Designing a nanobody against an Oscillospiraceae recombinase domain-containing protein

A glutamate on a helix of this recombinase domain-containing protein sits between the starting nanobody's CDR1 and CDR2 loops, hydrogen-bonded to CDR2. All structures and binding outcomes here are computed, not measured.

Target: MIVKLSPLESKIFGKVCYGFRRDKNKSVETVEPEAEIVREIFGLYLSGNSLEKIQEHLRKQGIPSPSGRTVWSRDVLNKLLNNYKYTFGVIDHTTYFAVEEMKSNRCRNPNRNIEDDEEWNVQVNLNYYGPTL

Starting binder: EVQLVESGGGLVQPGGSLRLSCVGSGRTDSIFSMGWYRQAPGQEPEFLARIRGSGATYYADSVKGRFTISRDLAKSTVYLQMDYLKPEDTAVYYCNALLSDTWRNAWGQGTQVTVSS

Here is the predicted structure of the unmutated complex.
């Protein structure tokens, strides 16, 4: 569902970025197919996926980067995860600050890669389809 | 806690068609998006198609123009219409749901599709 910012919010928003547009009245609103991708990126990051796993996920699904490239660079993903503008109708503040804290923790321990194996291990599921072990 | 059940697989001749269904149950209000993957023996899993909350659809290049994902929101059901099937489409097809409460995947048990003359 499209989220429209108030006139005051639209005035202070500044330059639009991936997930947003201005209508002909200069009001900022979400571009929902793009906003969904942003929500997914934040959620996948919070669940412990590495940026490389997120890059590969987006590439495999044919989701173009904000500039239209076939691969989302790490820099683009990092900028997206740091962009407070997404708190204006894409993600809530709790999600934004949880990601900020998780990024700080990963910087202190850069080789930690929590839960990478669980999200994309389809081969385990192929050999066992009963309750998870 | 979302359960996914696929159906509609079977044996089909090359050039034929199949329609797969995937019914979600349990906490279906937590479903962020639904999609389809497949895996042939000895191969890595392959993304095929996904539909997200806005209705936006996404396809792997290998199936664009032949496969169509659709949904029935009232039934928490997603479909994969597969046309012009080829022997290389032979695989186990899995339904997938991305859950917005955990951002983890739920997987179905899979349904076999065999394309053989």
């Amino acid at each position: 569902m499209i989220v429209k910012l108030s006139p005051l919010e639209s005035k202070i928003f500044g330059k639009v970025c991936y997930g947003f547009r201005r209508d002909k009245n200069k009001s900022v609103e979400t571009v929902e197919p793009e906003a969904e991708i942003v929500r997914e990126i934040f959620g996948l990051y919070l669940s412990g996926n590495s940026l490389e796993k997120i890059q590969e996920h987006l590439r495999k699904q044919g989701i173009p980067s904000p500039s239209g490239r076939t691969v989302w660079s790490r820099d683009v993903l990092n900028k997206l995860l740091n962009n407070y503008k997404y708190t204006f109708g894409v993600i809530d503040h709790t999600t934004y600050f949880a990601v900020e804290e998780m990024k700080s923790n990963r910087c202190r321990n850069p080789n930690r890669n929590i839960e990478d194996d669980e999200e994309w291990n389809v081969q385990v599921n192929l050999n066992y389809y009963g309750p998870t072990l | 806690e979302v359960q996914l059940v696929e159906s509609g697989g079977g044996l089909v001749q090359p050039g034929g068609s199949l329609r797969l269904s995937c019914v979600g149950s349990g906490r279906t209000d937590s479903i962020f998006s639904m999609g389809w993957y497949r895996q042939a023996p000895g191969q890595e899993p392959e993304f095929l198609a996904r539909i997200r909350g806005s209705g936006a659809t996404y396809y792997a290049d290998s199936v664009k123009g032949r496969f169509t994902i659709s949904r029935d929101l009232a039934k928490s059901t997603v479909y994969l219409q597969m046309d012009y099937l080829k022997p290389e489409d032979t695989a186990v097809y899995y339904c997938n749901a991305l859950l917005s409460d955990t951002w983890r995947n739920a997987w179905g048990q899979g349904t076999q599709v065999t394309v053989s003359s």

Numbering is sequential along each chain. Mutations are always in the binder, and each candidate is built on and compared with the baseline, the best design so far.

Candidate 1. In CDR3, R104 grazes target E118 and N105 has no lasting contact. Do R104N and N105F tighten or loosen binding? Result: Binding is predicted to tighten, and both mutations enter the baseline. F105 packs against target H57, while N104 makes no steady contact. The pose shifts, bringing binder I31 onto target T132 and L133 but costing binder R52 its hydrogen bond to target Q61. The new ring contact may help, though neither mutation is tested alone.

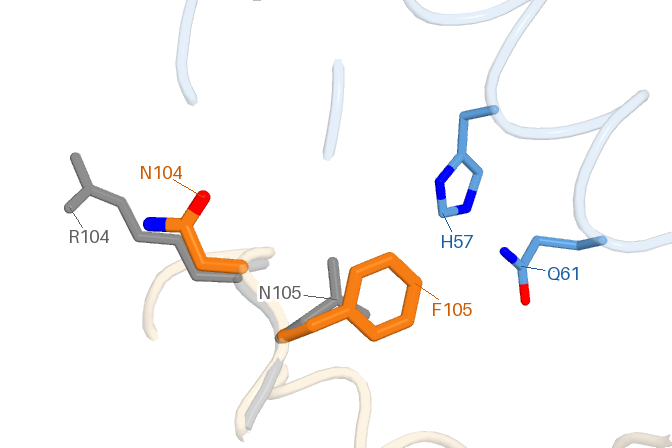
N105F and R104N near target H57 and Q61, old binder overlaid on the new pose, with old side chains gray, new ones orange and target residues blue. Here and below, any dashes link polar atoms that lie close in one sampled model; some don't hold up in repeat predictions, and the text doesn't count them.

Candidate 2. In CDR1, T28 brushes target L133, and F32 lies against target E36, R39, E40 and Y129. In CDR2, R52 forms a salt bridge with target E40. Is binding preserved with T28I, F32H and R52T? Result: No, predicted binding falls sharply. No reliable pose emerges, so the responsible mutation is unclear.

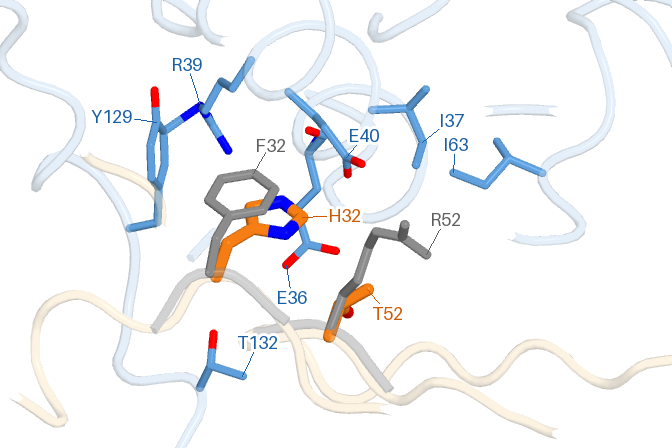
F32H and R52T overlaid on the earlier pose, near target E36, R39 and E40.

Candidate 3. CDR1's I31 and F32 both hydrogen-bond through their backbones to target T132, and F105 rests on target H57. Do I31T, F32P and F105L make a stronger binder? Result: No, a much weaker one is predicted, with no dependable pose. Proline may distort CDR1, and two aromatic rings are also lost.

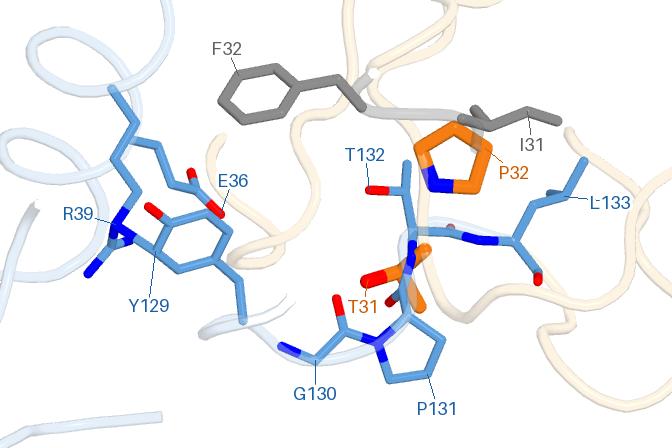
F32P and I31T overlaid on the earlier pose, near target E36, T132 and L133.

Candidate 4. I31 packs against target T132 and L133, while CDR2's Y58 skims target P33, I37, Q61 and G62. How would I31P and Y58F change engagement? Result: Modelled engagement weakens greatly, leaving the pose uncertain. Proline's rigidity seems a likelier cause than tyrosine's lost hydroxyl.

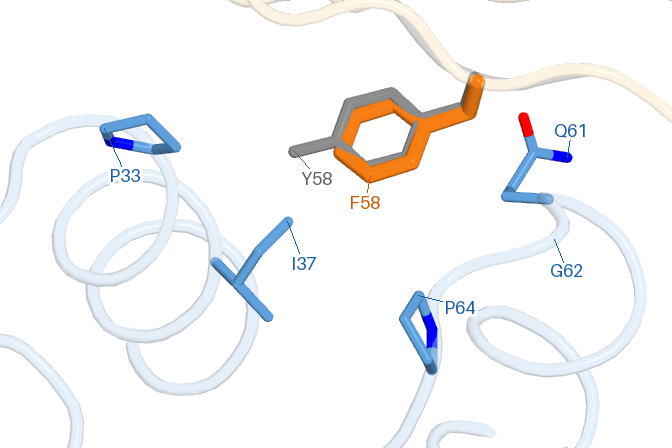
Y58F overlaid on the earlier pose, near target P33, I37 and Q61.

Candidate 5. T28 grazes target L133, CDR2's G53 makes backbone hydrogen bonds to target E36 and T132, and F105 meets target H57. Would T28R, G53W and F105E give a stronger or weaker candidate? Result: Weaker, the prediction suggests. W53 keeps the E36 bond and packs against target N127, G130 and P131. E105 hydrogen-bonds to target Q61, and R28 finds no steady partner. These gains apparently fail to offset losing the contacts of F105 with target H57, I31 with target T132 and F32 with target E36.

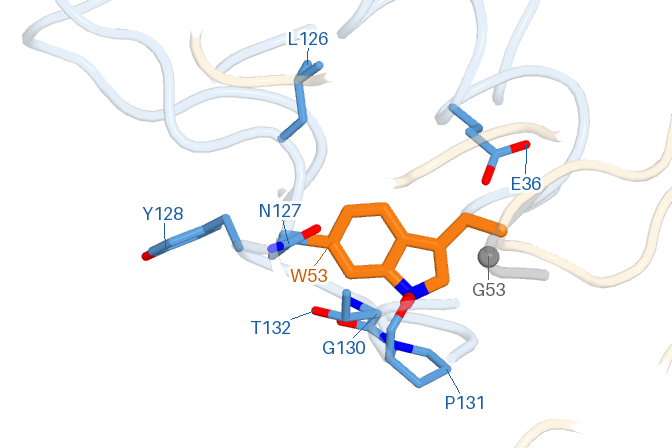
G53W near target E36, N127, G130 and P131.

Candidate 6. CDR1's S33 hardly reaches target T132, while R52 packs against target E36 and I37 and pairs with E40. Do S33A and R52T improve binding? Result: No, a large regression is predicted, without a convincing pose. Perhaps nothing in this combination compensates for the lost salt bridge.

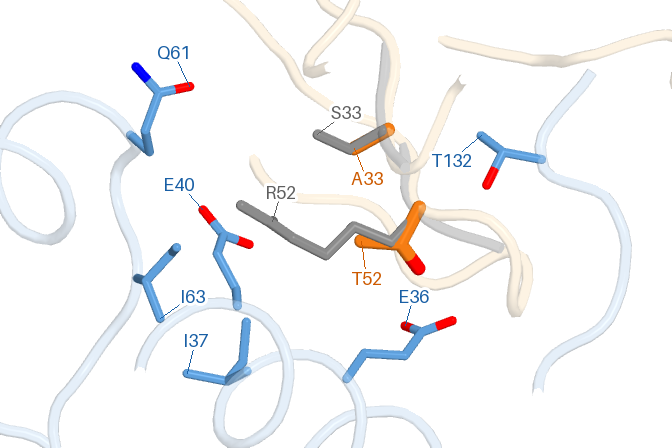
R52T and S33A overlaid on the earlier pose, near target E36, E40 and T132.

Candidate 7. CDR2's R50 hydrogen-bonds to target Q61. In CDR3, L98 and W103 lean on target E40, with W103 also reaching G43 and L126. Is binding tighter or looser with R50S, L98H and W103N? Result: Far looser by prediction, and no pose is trustworthy. The polar replacements for leucine and tryptophan probably cover the helix poorly, though losing R50 may matter too.

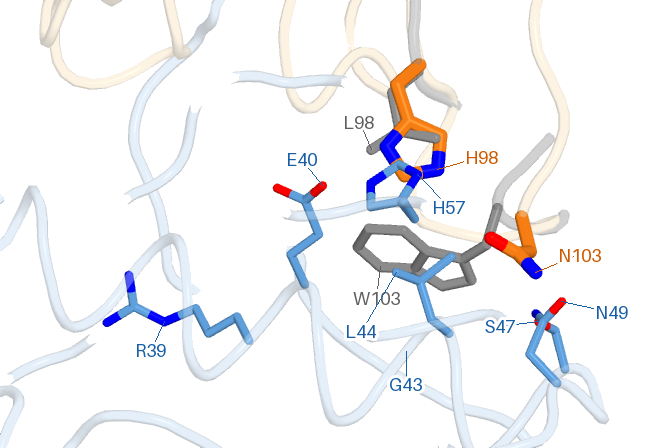
W103N and L98H overlaid on the earlier pose, near target R39, E40 and G43.

Candidate 8. CDR1's D29 has no steady partner, while F32 covers target E36, R39, E40 and Y129. Does binding survive D29S and F32H? Result: No, computed binding drops steeply, with no reliable pose. Histidine may not replace phenylalanine's packing in these surroundings, or D29 may shape the loop.

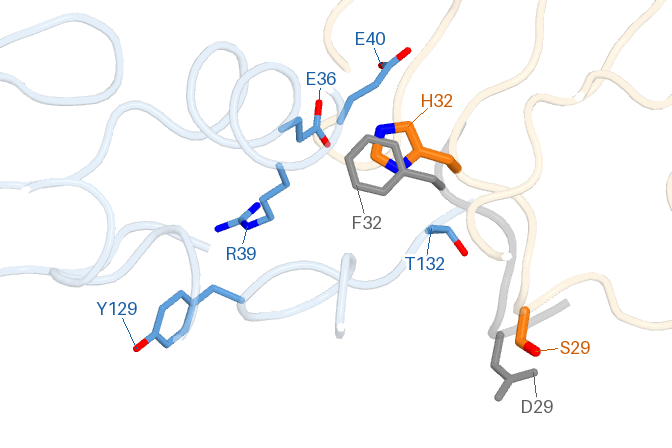
F32H and D29S near target E36, R39 and E40.

Candidate 9. F32 touches target R39 and the flanking glutamates, while CDR2's S54 hydrogen-bonds to target E36 and packs against target E32. Is the F32R, S54N candidate stronger? Result: No, it is predicted to be much weaker, and its pose is unresolved. Arginine could be repelled by target R39, and asparagine may fit the serine's place badly.

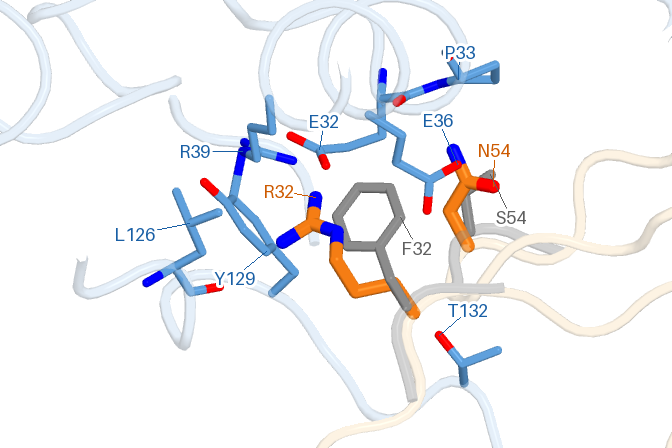
F32R and S54N overlaid on the earlier pose, near target E32, E36 and R39.

Candidate 10. F32 packs against target E36, R39, E40 and Y129, S33 grazes target T132, and R52 pairs with target E40. What do F32H, S33A and R52T do to engagement? Result: Predicted engagement strengthens greatly, and all three join the baseline. In a shifted pose, H32 hydrogen-bonds to target E40 and the backbone of E36, and T52 bonds to E36. Binder R50 takes over the E40 salt bridge and binder W103 gains target R39, while binder I31 and G53 release target T132.

Small polar groups seem to suit these glutamates, but only in combination. Adding F32H is all that separates this from candidate 6, yet candidate 2 also has F32H and R52T, with T28I instead of S33A. A33 has no steady target contact, so contacts do not explain its role.

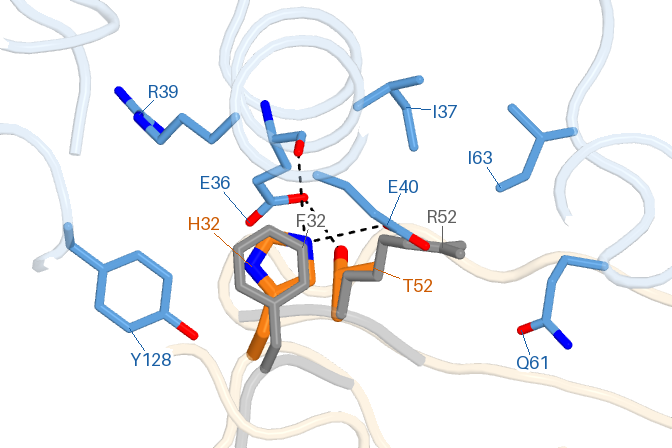
F32H and R52T near target E36, R39 and E40.

Candidate 11. H32 hydrogen-bonds to target E36 and E40, CDR2's A56 touches target P33, and F105 touches target H57. Do H32F, A56G and F105D yield a stronger or weaker candidate? Result: Much weaker, by prediction, with no credible pose. Phenylalanine cannot supply histidine's side-chain hydrogen bonds, and the other mutations remove packing surface, so any could contribute.

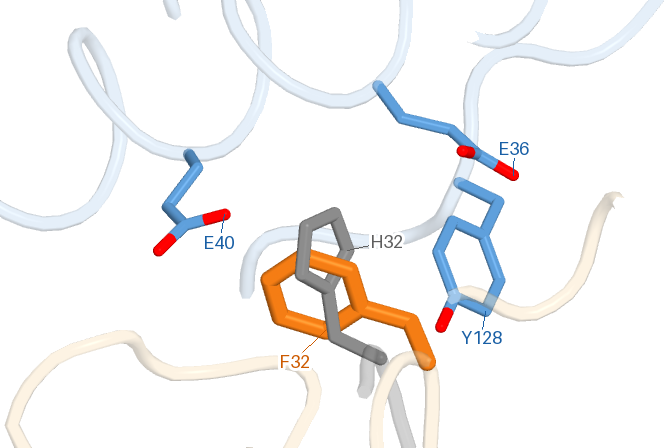
H32F overlaid on the earlier pose, near target E36 and E40.

Candidate 12. I31 now has no steady contact, while T52 and S54 hydrogen-bond to target E36. Are I31L, T52G and S54H an improvement? Result: No, the predicted regression is large and the pose uncertain. Removing both hydroxyls beside the glutamate is a plausible cause.

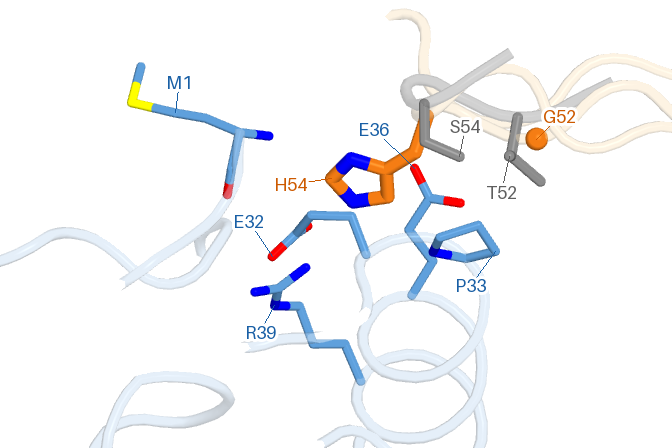
S54H and T52G overlaid on the earlier pose, near target E32, P33 and E36.

Candidate 13. S54 bonds to target E36, and L98 packs against target E40. Do S54F and L98N tighten or loosen binding? Result: Modelled binding is far looser, without a dependable pose. Phenylalanine is bulky and lacks serine's hydroxyl, while asparagine may pack less well than leucine.

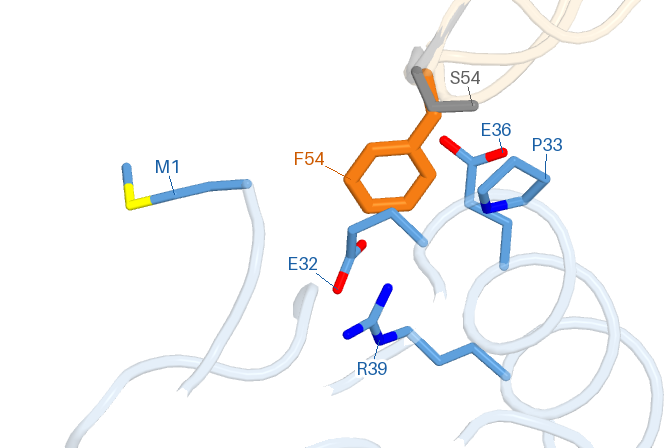
S54F overlaid on the earlier pose, near target E32, P33 and E36.

Candidate 14. H32 bonds to target E36 and E40, Y58 rests on target I63 and P64, and CDR3's S100 has no lasting contact. Is binding preserved with H32R, Y58F and S100R? Result: No, predicted binding is greatly reduced. F58 keeps the same packing and R100 brushes target L126, but R32 sits close to the like-charged target R39, which binder W103 no longer touches. Repulsion is a likely explanation, consistent with candidate 9.

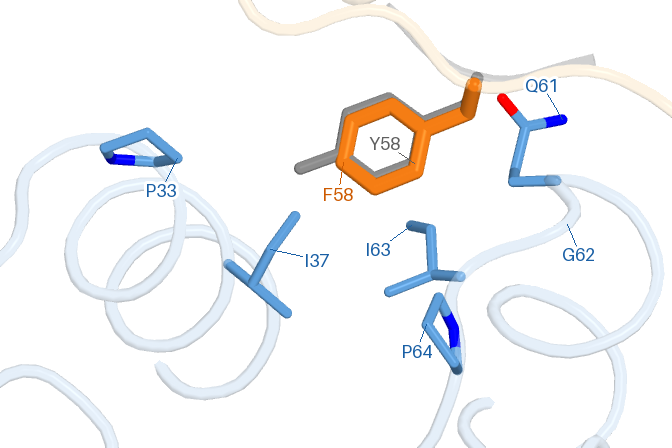
Y58F near target I63 and P64.

Candidate 15. R50 pairs with target E40 and packs against Q61 and I63, while T52 bonds to target E36. Do R50Y and T52I make a stronger binder? Result: No, a far weaker one is predicted, with no reliable pose. Each glutamate loses a polar partner, which probably explains the decline.

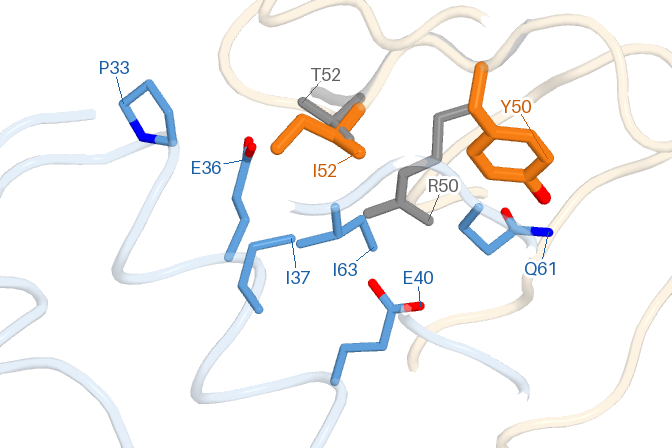
R50Y and T52I overlaid on the earlier pose, near target E36 and E40.

The best design is candidate 10, carrying F32H, S33A, R52T, R104N and N105F. It is predicted to bind far better than the start, with a confidently modelled interface.

Final binder: EVQLVESGGGLVQPGGSLRLSCVGSGRTDSIHAMGWYRQAPGQEPEFLARITGSGATYYADSVKGRFTISRDLAKSTVYLQMDYLKPEDTAVYYCNALLSDTWNFAWGQGTQVTVSS

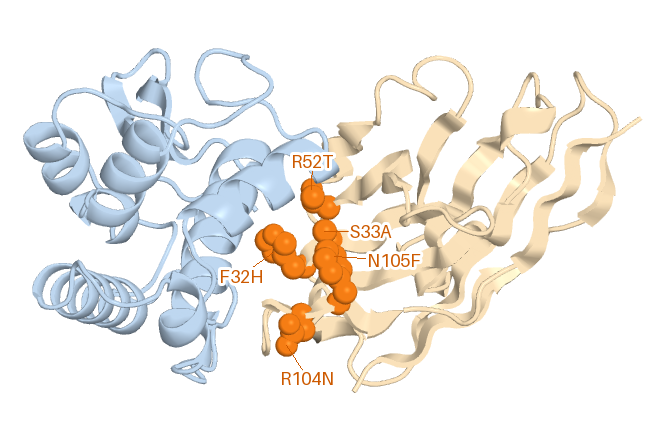
The final complex, target pale blue and binder pale orange, with side chains that differ from the start as orange spheres.

What does this target want? The predictions favor polar partners for its E36 and E40: histidine at binder position 32, small hydroxyl side chains at 52 and 54, and arginine at 50, with alanine at 33 accompanying them. Around that core they favor nonpolar and aromatic packing: binder L98 and W103 on the helix bearing target E40, F105 on target H57, Y58 on target I63 and P64, A56 on target P33, and framework F47 on target K60 and Q61.

They disfavor arginine at binder position 32, proline at 31 or 32, larger residues at 54, polar replacements at 98 and 103, and acids at 105. Every candidate combines mutations, so these preferences are inferences, and the changes at 32, 33 and 52 are favored as a set.